The target is the tail fiber assembly protein from Morganella morganii.

Target sequence: MKKLSTSININENTEPARTFPADKNSTDLLDVKYFKTPSGEVHGRDVMPMNIDVWMEDVPDGWLPISKDEAVNITDLPPTKEQQTEQAGYQKQALIAEATTTVDTLQDAVDLDMATTEEAALLTAWKKYRVLLNRVDISTAPDIDWPQKPQ

Starting minibinder: PNYAGITVDYRLLAEDGRPYYEFRVPGEPEPFRVFADRILSRRRMAFFRRQIRLVVAARRAQQ

Here is the predicted structure of the unmutated complex.
Amino acid sequence: MKKLSTSININENTEPARTFPADKNSTDLLDVKYFKTPSGEVHGRDVMPMNIDVWMEDVPDGWLPISKDEAVNITDLPPTKEQQTEQAGYQKQALIAEATTTVDTLQDAVDLDMATTEEAALLTAWKKYRVLLNRVDISTAPDIDWPQKPQ
Amino acid sequence: PNYAGITVDYRLLAEDGRPYYEFRVPGEPEPFRVFADRILSRRRMAFFRRQIRLVVAARRAQQ
């Protein structure tokens, strides 16, 4: 996986100097606009480079613009146990995905008899880490004992 | 812009231990990445899918 790609070239098609600003698909947060519906529900609309020209199309007529402070006042509740469990599941899936990507890369080196001794040891460590991740019981959230990521 | 029929798929990935959602639209070469320290709620997931559909539809209409 290449490094963070939040800044990619915007196509002006001028070569070779590609010094374009932020990625047109960037979801970097520029602003959040808050609204209250007629029924009293609070909704936010993230404003991002990718949606800067269109985000307002997703605001129904009749929604009232409100301040961030008002939106927070209406909605600021502590997380429930269910929400904490869902968050733990999200984290577990993300860590397993990272481990799988790392294992796939190292496994290729081993399969081709190109792995150094260090790479073979890392492969074993990452596989063990993934086994331990799969065993994590998210129902114990927020008190989860996450396995240590290999070096 | 007409965004009916624009499919937005996603998968959960991580980079340097930082989780993110990779959203992809068939026919578009570049994904949309949403870095999130927390799971996206159903409302937040629906929001990103709608926004990506709007954006892709608007871009295709300009072609």
């Amino acid at each position: 996986m290449k490094k963070l790609s939040t800044s990619i070239n915007i196509n002006e098609n001028t070569e070779p100097a590609r010094t374009f600003p932020a990625d047109k698909n960037s979801t970097d947060l520029l602003d959040v606009k808050y609204f209250k519906t007629p029924s009293g529900e609070v909704h936010g609309r993230d404003v991002m480079p990718m949606n800067i020209d269109v985000w307002m199309e997703d605001v129904p007529d009749g929604w009232l613009p409100i301040s961030k402070d008002e939106a927070v006042n209406i909605t600021d509740l502590p997380p429930t146990k269910e929400q904490q469990t869902e968050q733990a599941g999200y984290q577990k899936q993300a860590l397993i995905a990272e481990a799988t990507t790392t294992v796939d890369t190292l496994q290729d080196a081993v399969d081709l008899d190109m792995a150094t001794t260090e790479e073979a040891a890392l492969l074993t460590a990452w596989k063990k880490y993934r086994v331990l991740l799969n065993r994590v019981d998210i129902s114990t959230a927020p008190d989860i004992d996450w396995p240590q990521k290999p070096q | 812009p007409n965004y009916a029929g624009i499919t937005v798929d996603y998968r959960l990935l991580a980079e340097d231990g930082r989780p993110y959602y990779e959203f992809r639209v068939p026919g578009e070469p570049e994904p949309f990445r949403v870095f999130a320290d927390r799971i996206l709620s159903r409302r937040r997931m629906a929001f990103f899918r709608r926004q990506i559909r709007l954006v892709v539809a608007a871009r295709r209409a300009q072609q």

All structures and binding effects described here come from computation, with no measurement behind them.

What does Q51L, in the binder's helix, do? The candidate ranks far worse than its parent, the starting design. Q51 hydrogen-bonds to the target's N51 and D58, and with leucine the binder has no reliable placement. Leucine's side chain cannot make those bonds, which probably explains the loss.

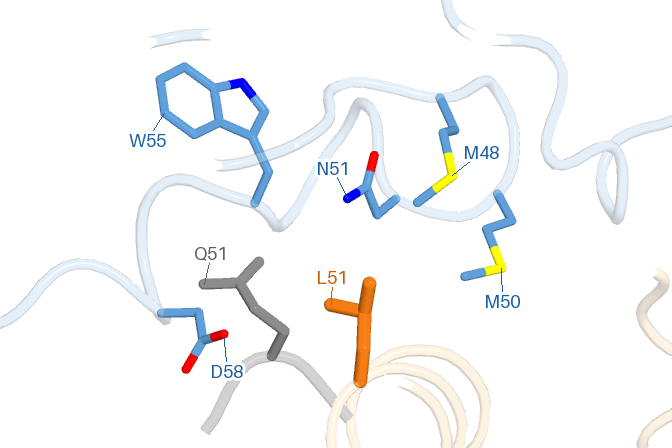
Q51L near target M50, N51 and D58, with the old side chain in gray, the new one in orange and target residues in blue. In every panel, a dashed line is a polar contact in that particular model; the text goes by what most predictions agree on, which may be fewer bonds.

How about A14F in the first strand, with R44N in the helix? The predicted effect is strongly negative. In the parent, A14 grazes target A94 and E98, and R44 forms a salt bridge with target D46. The candidate finds no convincing fit, and either the added bulk or the lost charge could be responsible.

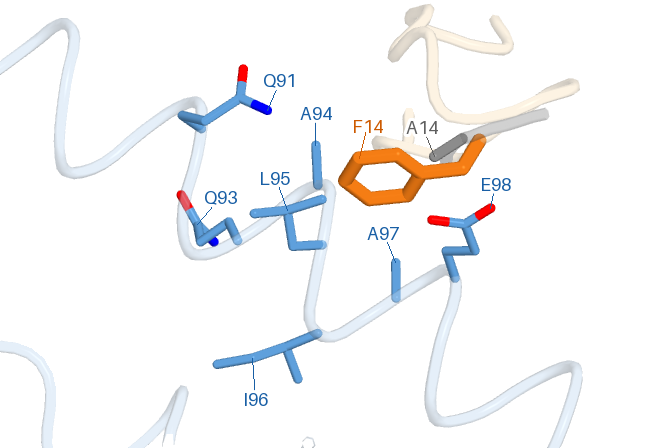
A14F laid onto the parent's pose, near target A94, A97 and E98.

What if the helix takes F48Y? The ranking hardly moves, and the parent stays. Tyrosine rests against target M48 as phenylalanine does, and adds a hydrogen bond to target D46. That bond may do little more than replace the ones both groups would make with water.

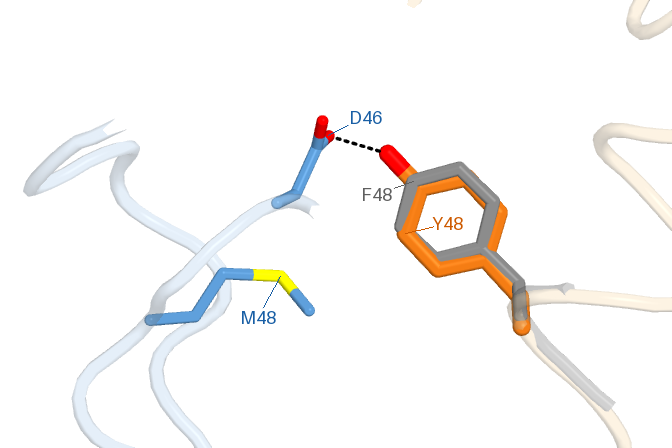
F48Y beside target D46 and M48.

What comes of pairing F32S and F35L in the third strand? The modelled interaction gets much weaker. F32 lies against target N25 and M50, while F35 has no consistent partner in this parent. The candidate cannot be placed with confidence. Losing the ring at position 32 is the likelier cause, though the pair does not prove it.

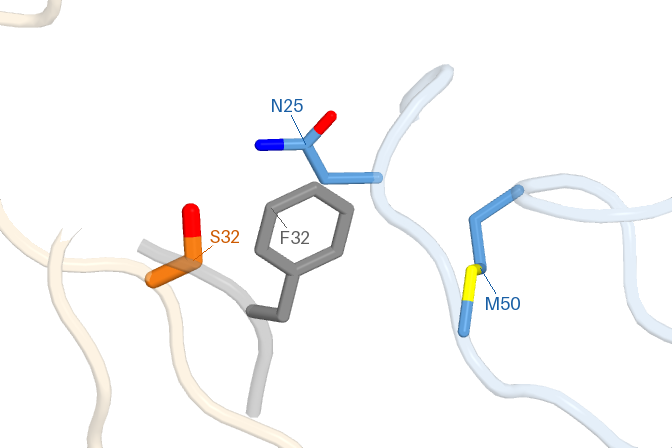
F32S laid onto the parent's pose, with target N25 and M50.

And E30V in a loop, together with R43H in the helix? This candidate ranks far worse. E30 has a backbone hydrogen bond with target N25, and R43 only brushes target V42; after the replacements, no dependable pose emerges. Valine could in principle keep a backbone bond, so these contacts leave the result unexplained.

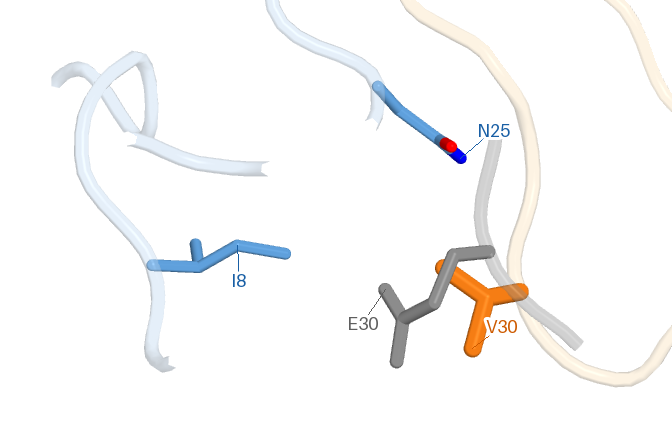
E30V overlaid on the parent's pose, near target I8 and N25.

How does R59Y fare, near the end of the helix? Its predicted effect is sharply negative. R59 lies along target K24, despite their like charges, and hydrogen-bonds to the backbone of K24 and to target N25. With tyrosine, the binder's position becomes uncertain. Arginine's reach and hydrogen-bond donors seem to be worth more than any repulsion costs.

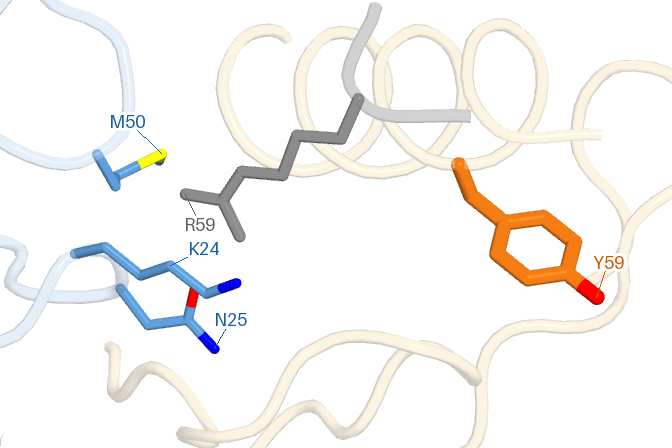
R59Y on the parent's pose, beside target K24, N25 and M50.

What happens with E30D in the loop and A58R in the helix? The candidate ranks better and becomes the parent. D30 keeps the backbone bond with target N25. Where A58 scarcely reaches target V54, R58 packs against it and forms a salt bridge with target E57. That makes arginine the plausible contributor, but the pose also shifts, and neither replacement is tested alone.

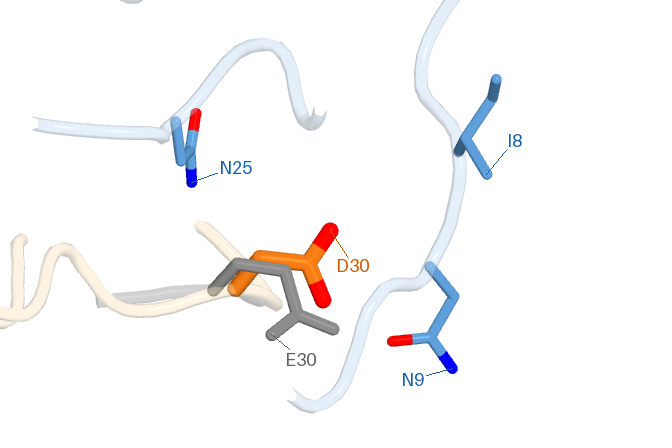
E30D with target I8, N9 and N25.

What about P31S in the loop, plus F32H at the start of the third strand? The modelled interaction is far weaker than the new parent's. P31 has a backbone hydrogen bond with target N25, and F32 sits against target N25 and M50. The candidate has no well-defined pose. A looser loop, a more polar ring or both could disturb this patch.

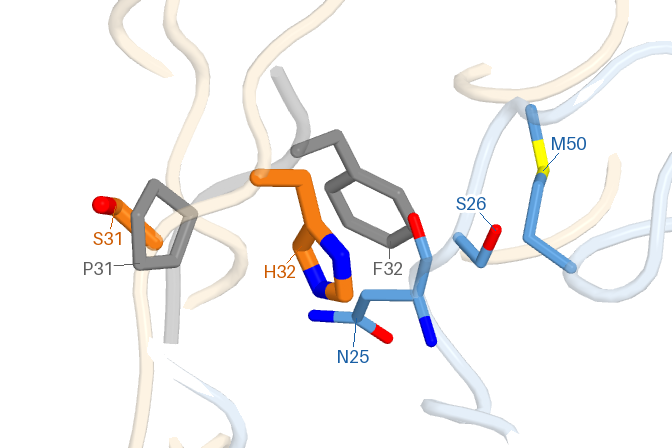
P31S and F32H laid onto the parent's pose, near target N25, S26 and M50.

What does R18V do in the binder's second strand? The predicted effect is positive, so it joins E30D and A58R in the parent. The binder's original arginine only skims target P16. Valine packs against the target's own R18, which also gains a salt bridge with binder D37. Removing a positive charge probably makes it easier for that target arginine to approach.

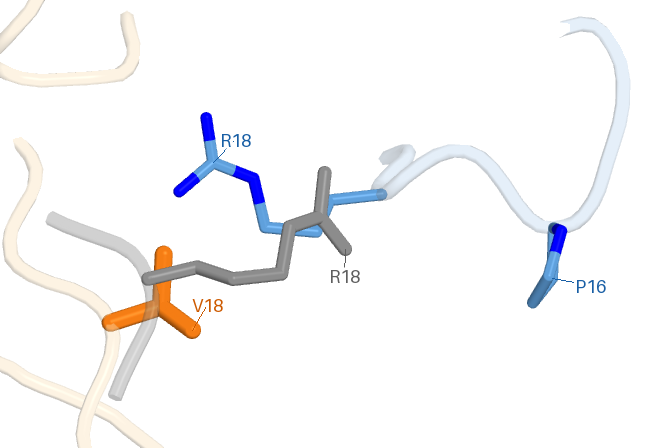
Binder R18V beside target P16 and R18.

How do Y21N in the second strand and D37Q in a loop fare together? They rank far worse. Y21 lightly touches target Y90 and Q93, and D37 pairs with target R18; neither new residue keeps a steady contact. The binder moves, its L12 leaves target Q93, and its R38 loses its bonds to target T27 and D46. The missing negative charge is a reasonable suspect, though Y21N may contribute.

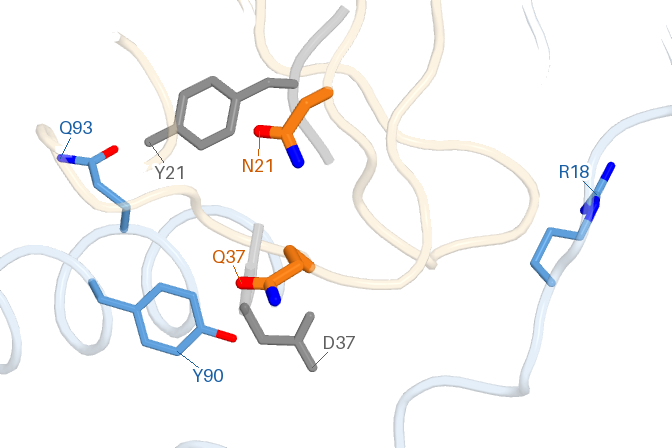
Y21N and D37Q with target R18, Y90 and Q93.

What if A14H in the first strand accompanies R38Y in a loop? The modelled interaction weakens greatly. In this parent, A14 sits against target T101 with a backbone hydrogen bond, while R38 bonds to the backbone of target T27 and forms a salt bridge with target D46. No trustworthy placement remains. Histidine may crowd its site and tyrosine cannot supply the charge, but their effects cannot be separated.

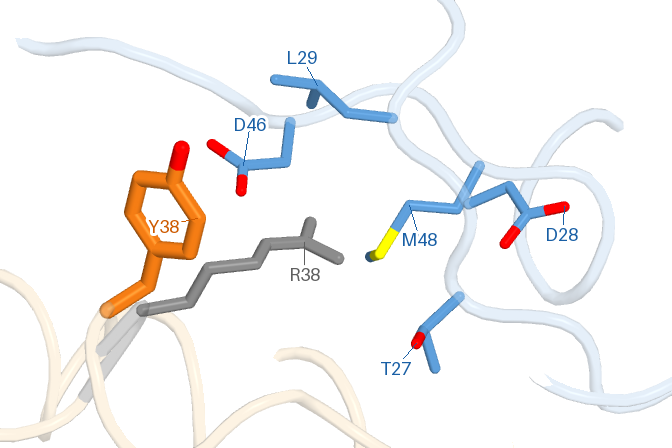
R38Y overlaid on the parent's pose, near target T27, D46 and M48.

What is the effect of F35P in the third strand? It is predicted to be strongly negative. F35 now lies across target R18, T19 and F20, whereas proline merely grazes target T27. The pose changes, and binder V18 loses its contact with target R18. Proline removes both the aromatic surface and a backbone hydrogen-bond donor, so it may harm the strand as well as the packing.

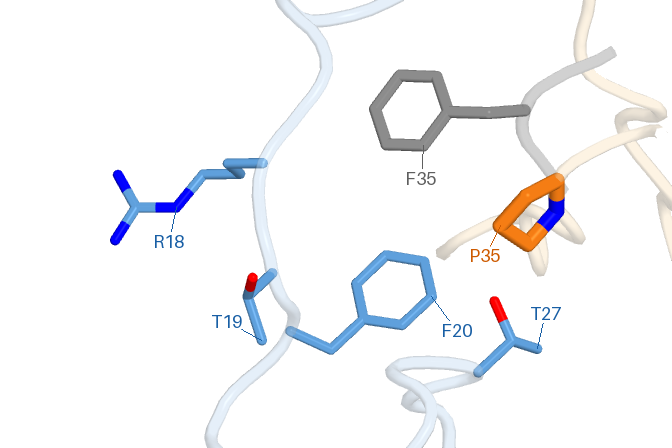
F35P with target R18, T19, F20 and T27.

And the two loop replacements D37Q and S41G? The candidate ranks far worse than the parent. D37 has its salt bridge with target R18, while S41 makes only glancing contact with target E86 and Y90. The altered binder cannot be placed reliably. Both candidates carrying D37Q do badly, which suggests the charge matters, although glycine's flexibility could also be at fault here.

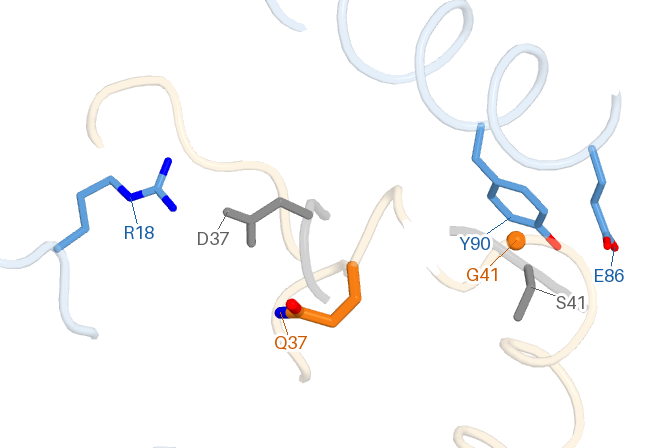
D37Q and S41G on the parent's pose, near target R18, E86 and Y90.

What does R44Q do in the helix? The modelled interaction gets much weaker. The salt bridge with target D46 disappears, and in a shifted pose glutamine only brushes target T6 through N9. Binder L12, D37 and R38 also lose contacts with target Q93, R18 and T27, respectively. The charge pair appears to help hold the binder's orientation, which fits the earlier candidate containing R44N.

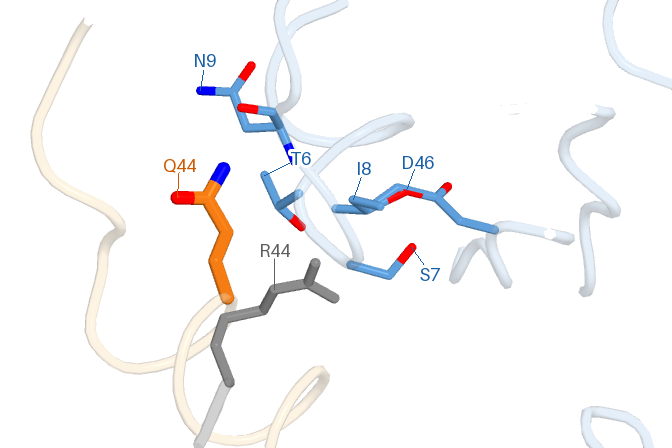
R44Q with target T6 through N9 and D46.

How does F32H fare by itself in the third strand? It ranks far worse. Histidine still meets target N25, but the packing on target M50 is gone and the binder shifts. Methionine's nonpolar side chain likely suits phenylalanine better than a smaller, polar residue. That agrees with the F32S pair too, and shows that F32H can do damage without P31S.

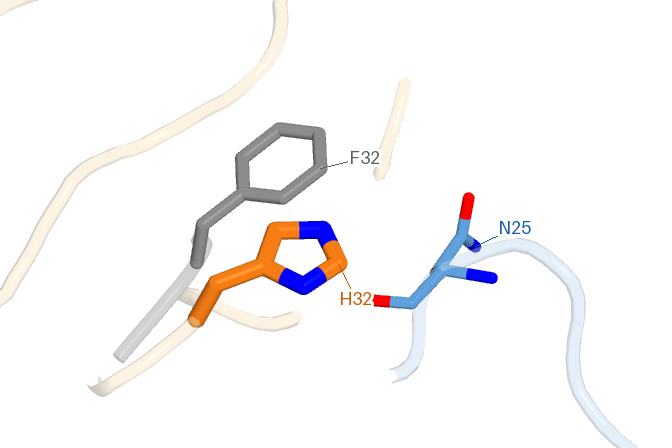
F32H beside target N25, with the parent laid onto the new pose.

What follows from R42E at the start of the helix? The predicted effect is negative. R42 makes a salt bridge and a backbone hydrogen bond with target E86, while glutamate finds no lasting partner. As the pose moves, binder L12 leaves target Q93 and A97, and binder D37 separates from target R18. Repulsion between the two glutamates is a plausible cause.

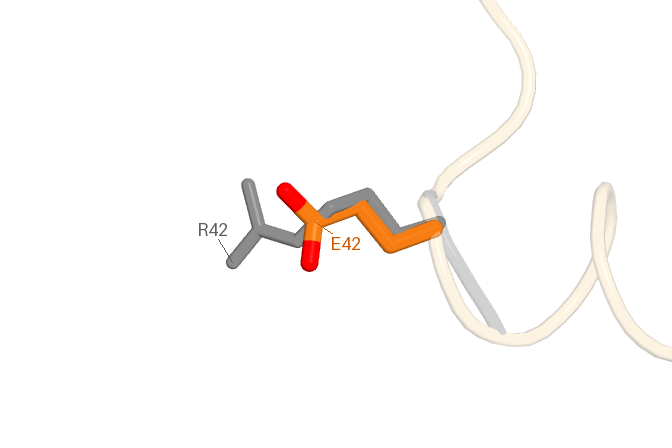
R42E, with the parent laid onto the new pose.

What about R33K in the third strand with Q51R in the helix? The modelled interaction becomes far weaker. R33 lies against target F20 and has a backbone bond with target T27, while Q51 bonds to target N51 and D58. The candidate has no credible pose. Arginine may be too long for glutamine's site, though lysine could share the blame.

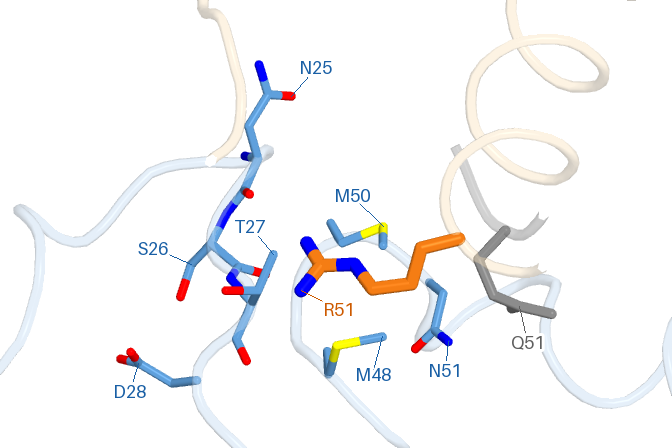
Q51R laid onto the parent's pose, near target T27, M48, M50 and N51.

The best design overall carries E30D, A58R and R18V. It ranks far better than the start, and its interface is predicted with confidence.

Final sequence: PNYAGITVDYRLLAEDGVPYYEFRVPGEPDPFRVFADRILSRRRMAFFRRQIRLVVARRRAQQ

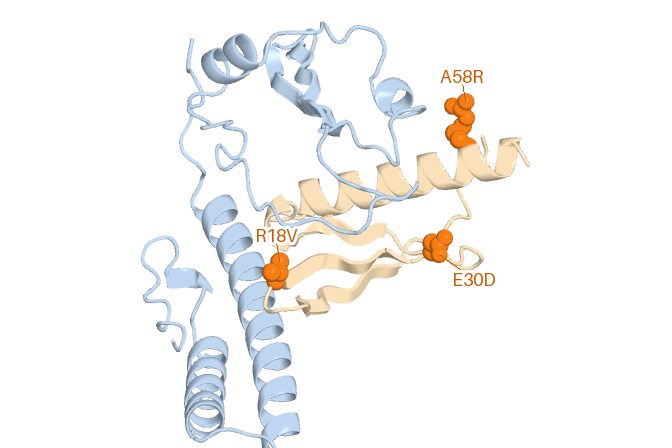
The whole final complex, with the target in pale blue, the binder in pale orange and the side chains that differ from the start as orange spheres.

The predictions favor a binder that matches this target's charges. Arginines at binder positions 38 and 44 meet target D46, and those at 42, 50 and 58 meet target E86, D58 and E57; single replacements support this directly at 42 and 44. Near target R18, the favored arrangement is a small nonpolar residue at binder position 18 and, probably, an acid at 37.

They also favor phenylalanine at binder position 32, against target M50, and at 35, across target R18 to F20. In the helix, position 48 accepts phenylalanine or tyrosine, while glutamine at 51 and arginine at 59 supply hydrogen bonds that appear worth keeping. The replacements to avoid, as modelled, are polar residues at 32, proline at 35, an acid at 42, neutral amides at 44, leucine and perhaps arginine at 51, and tyrosine at 59.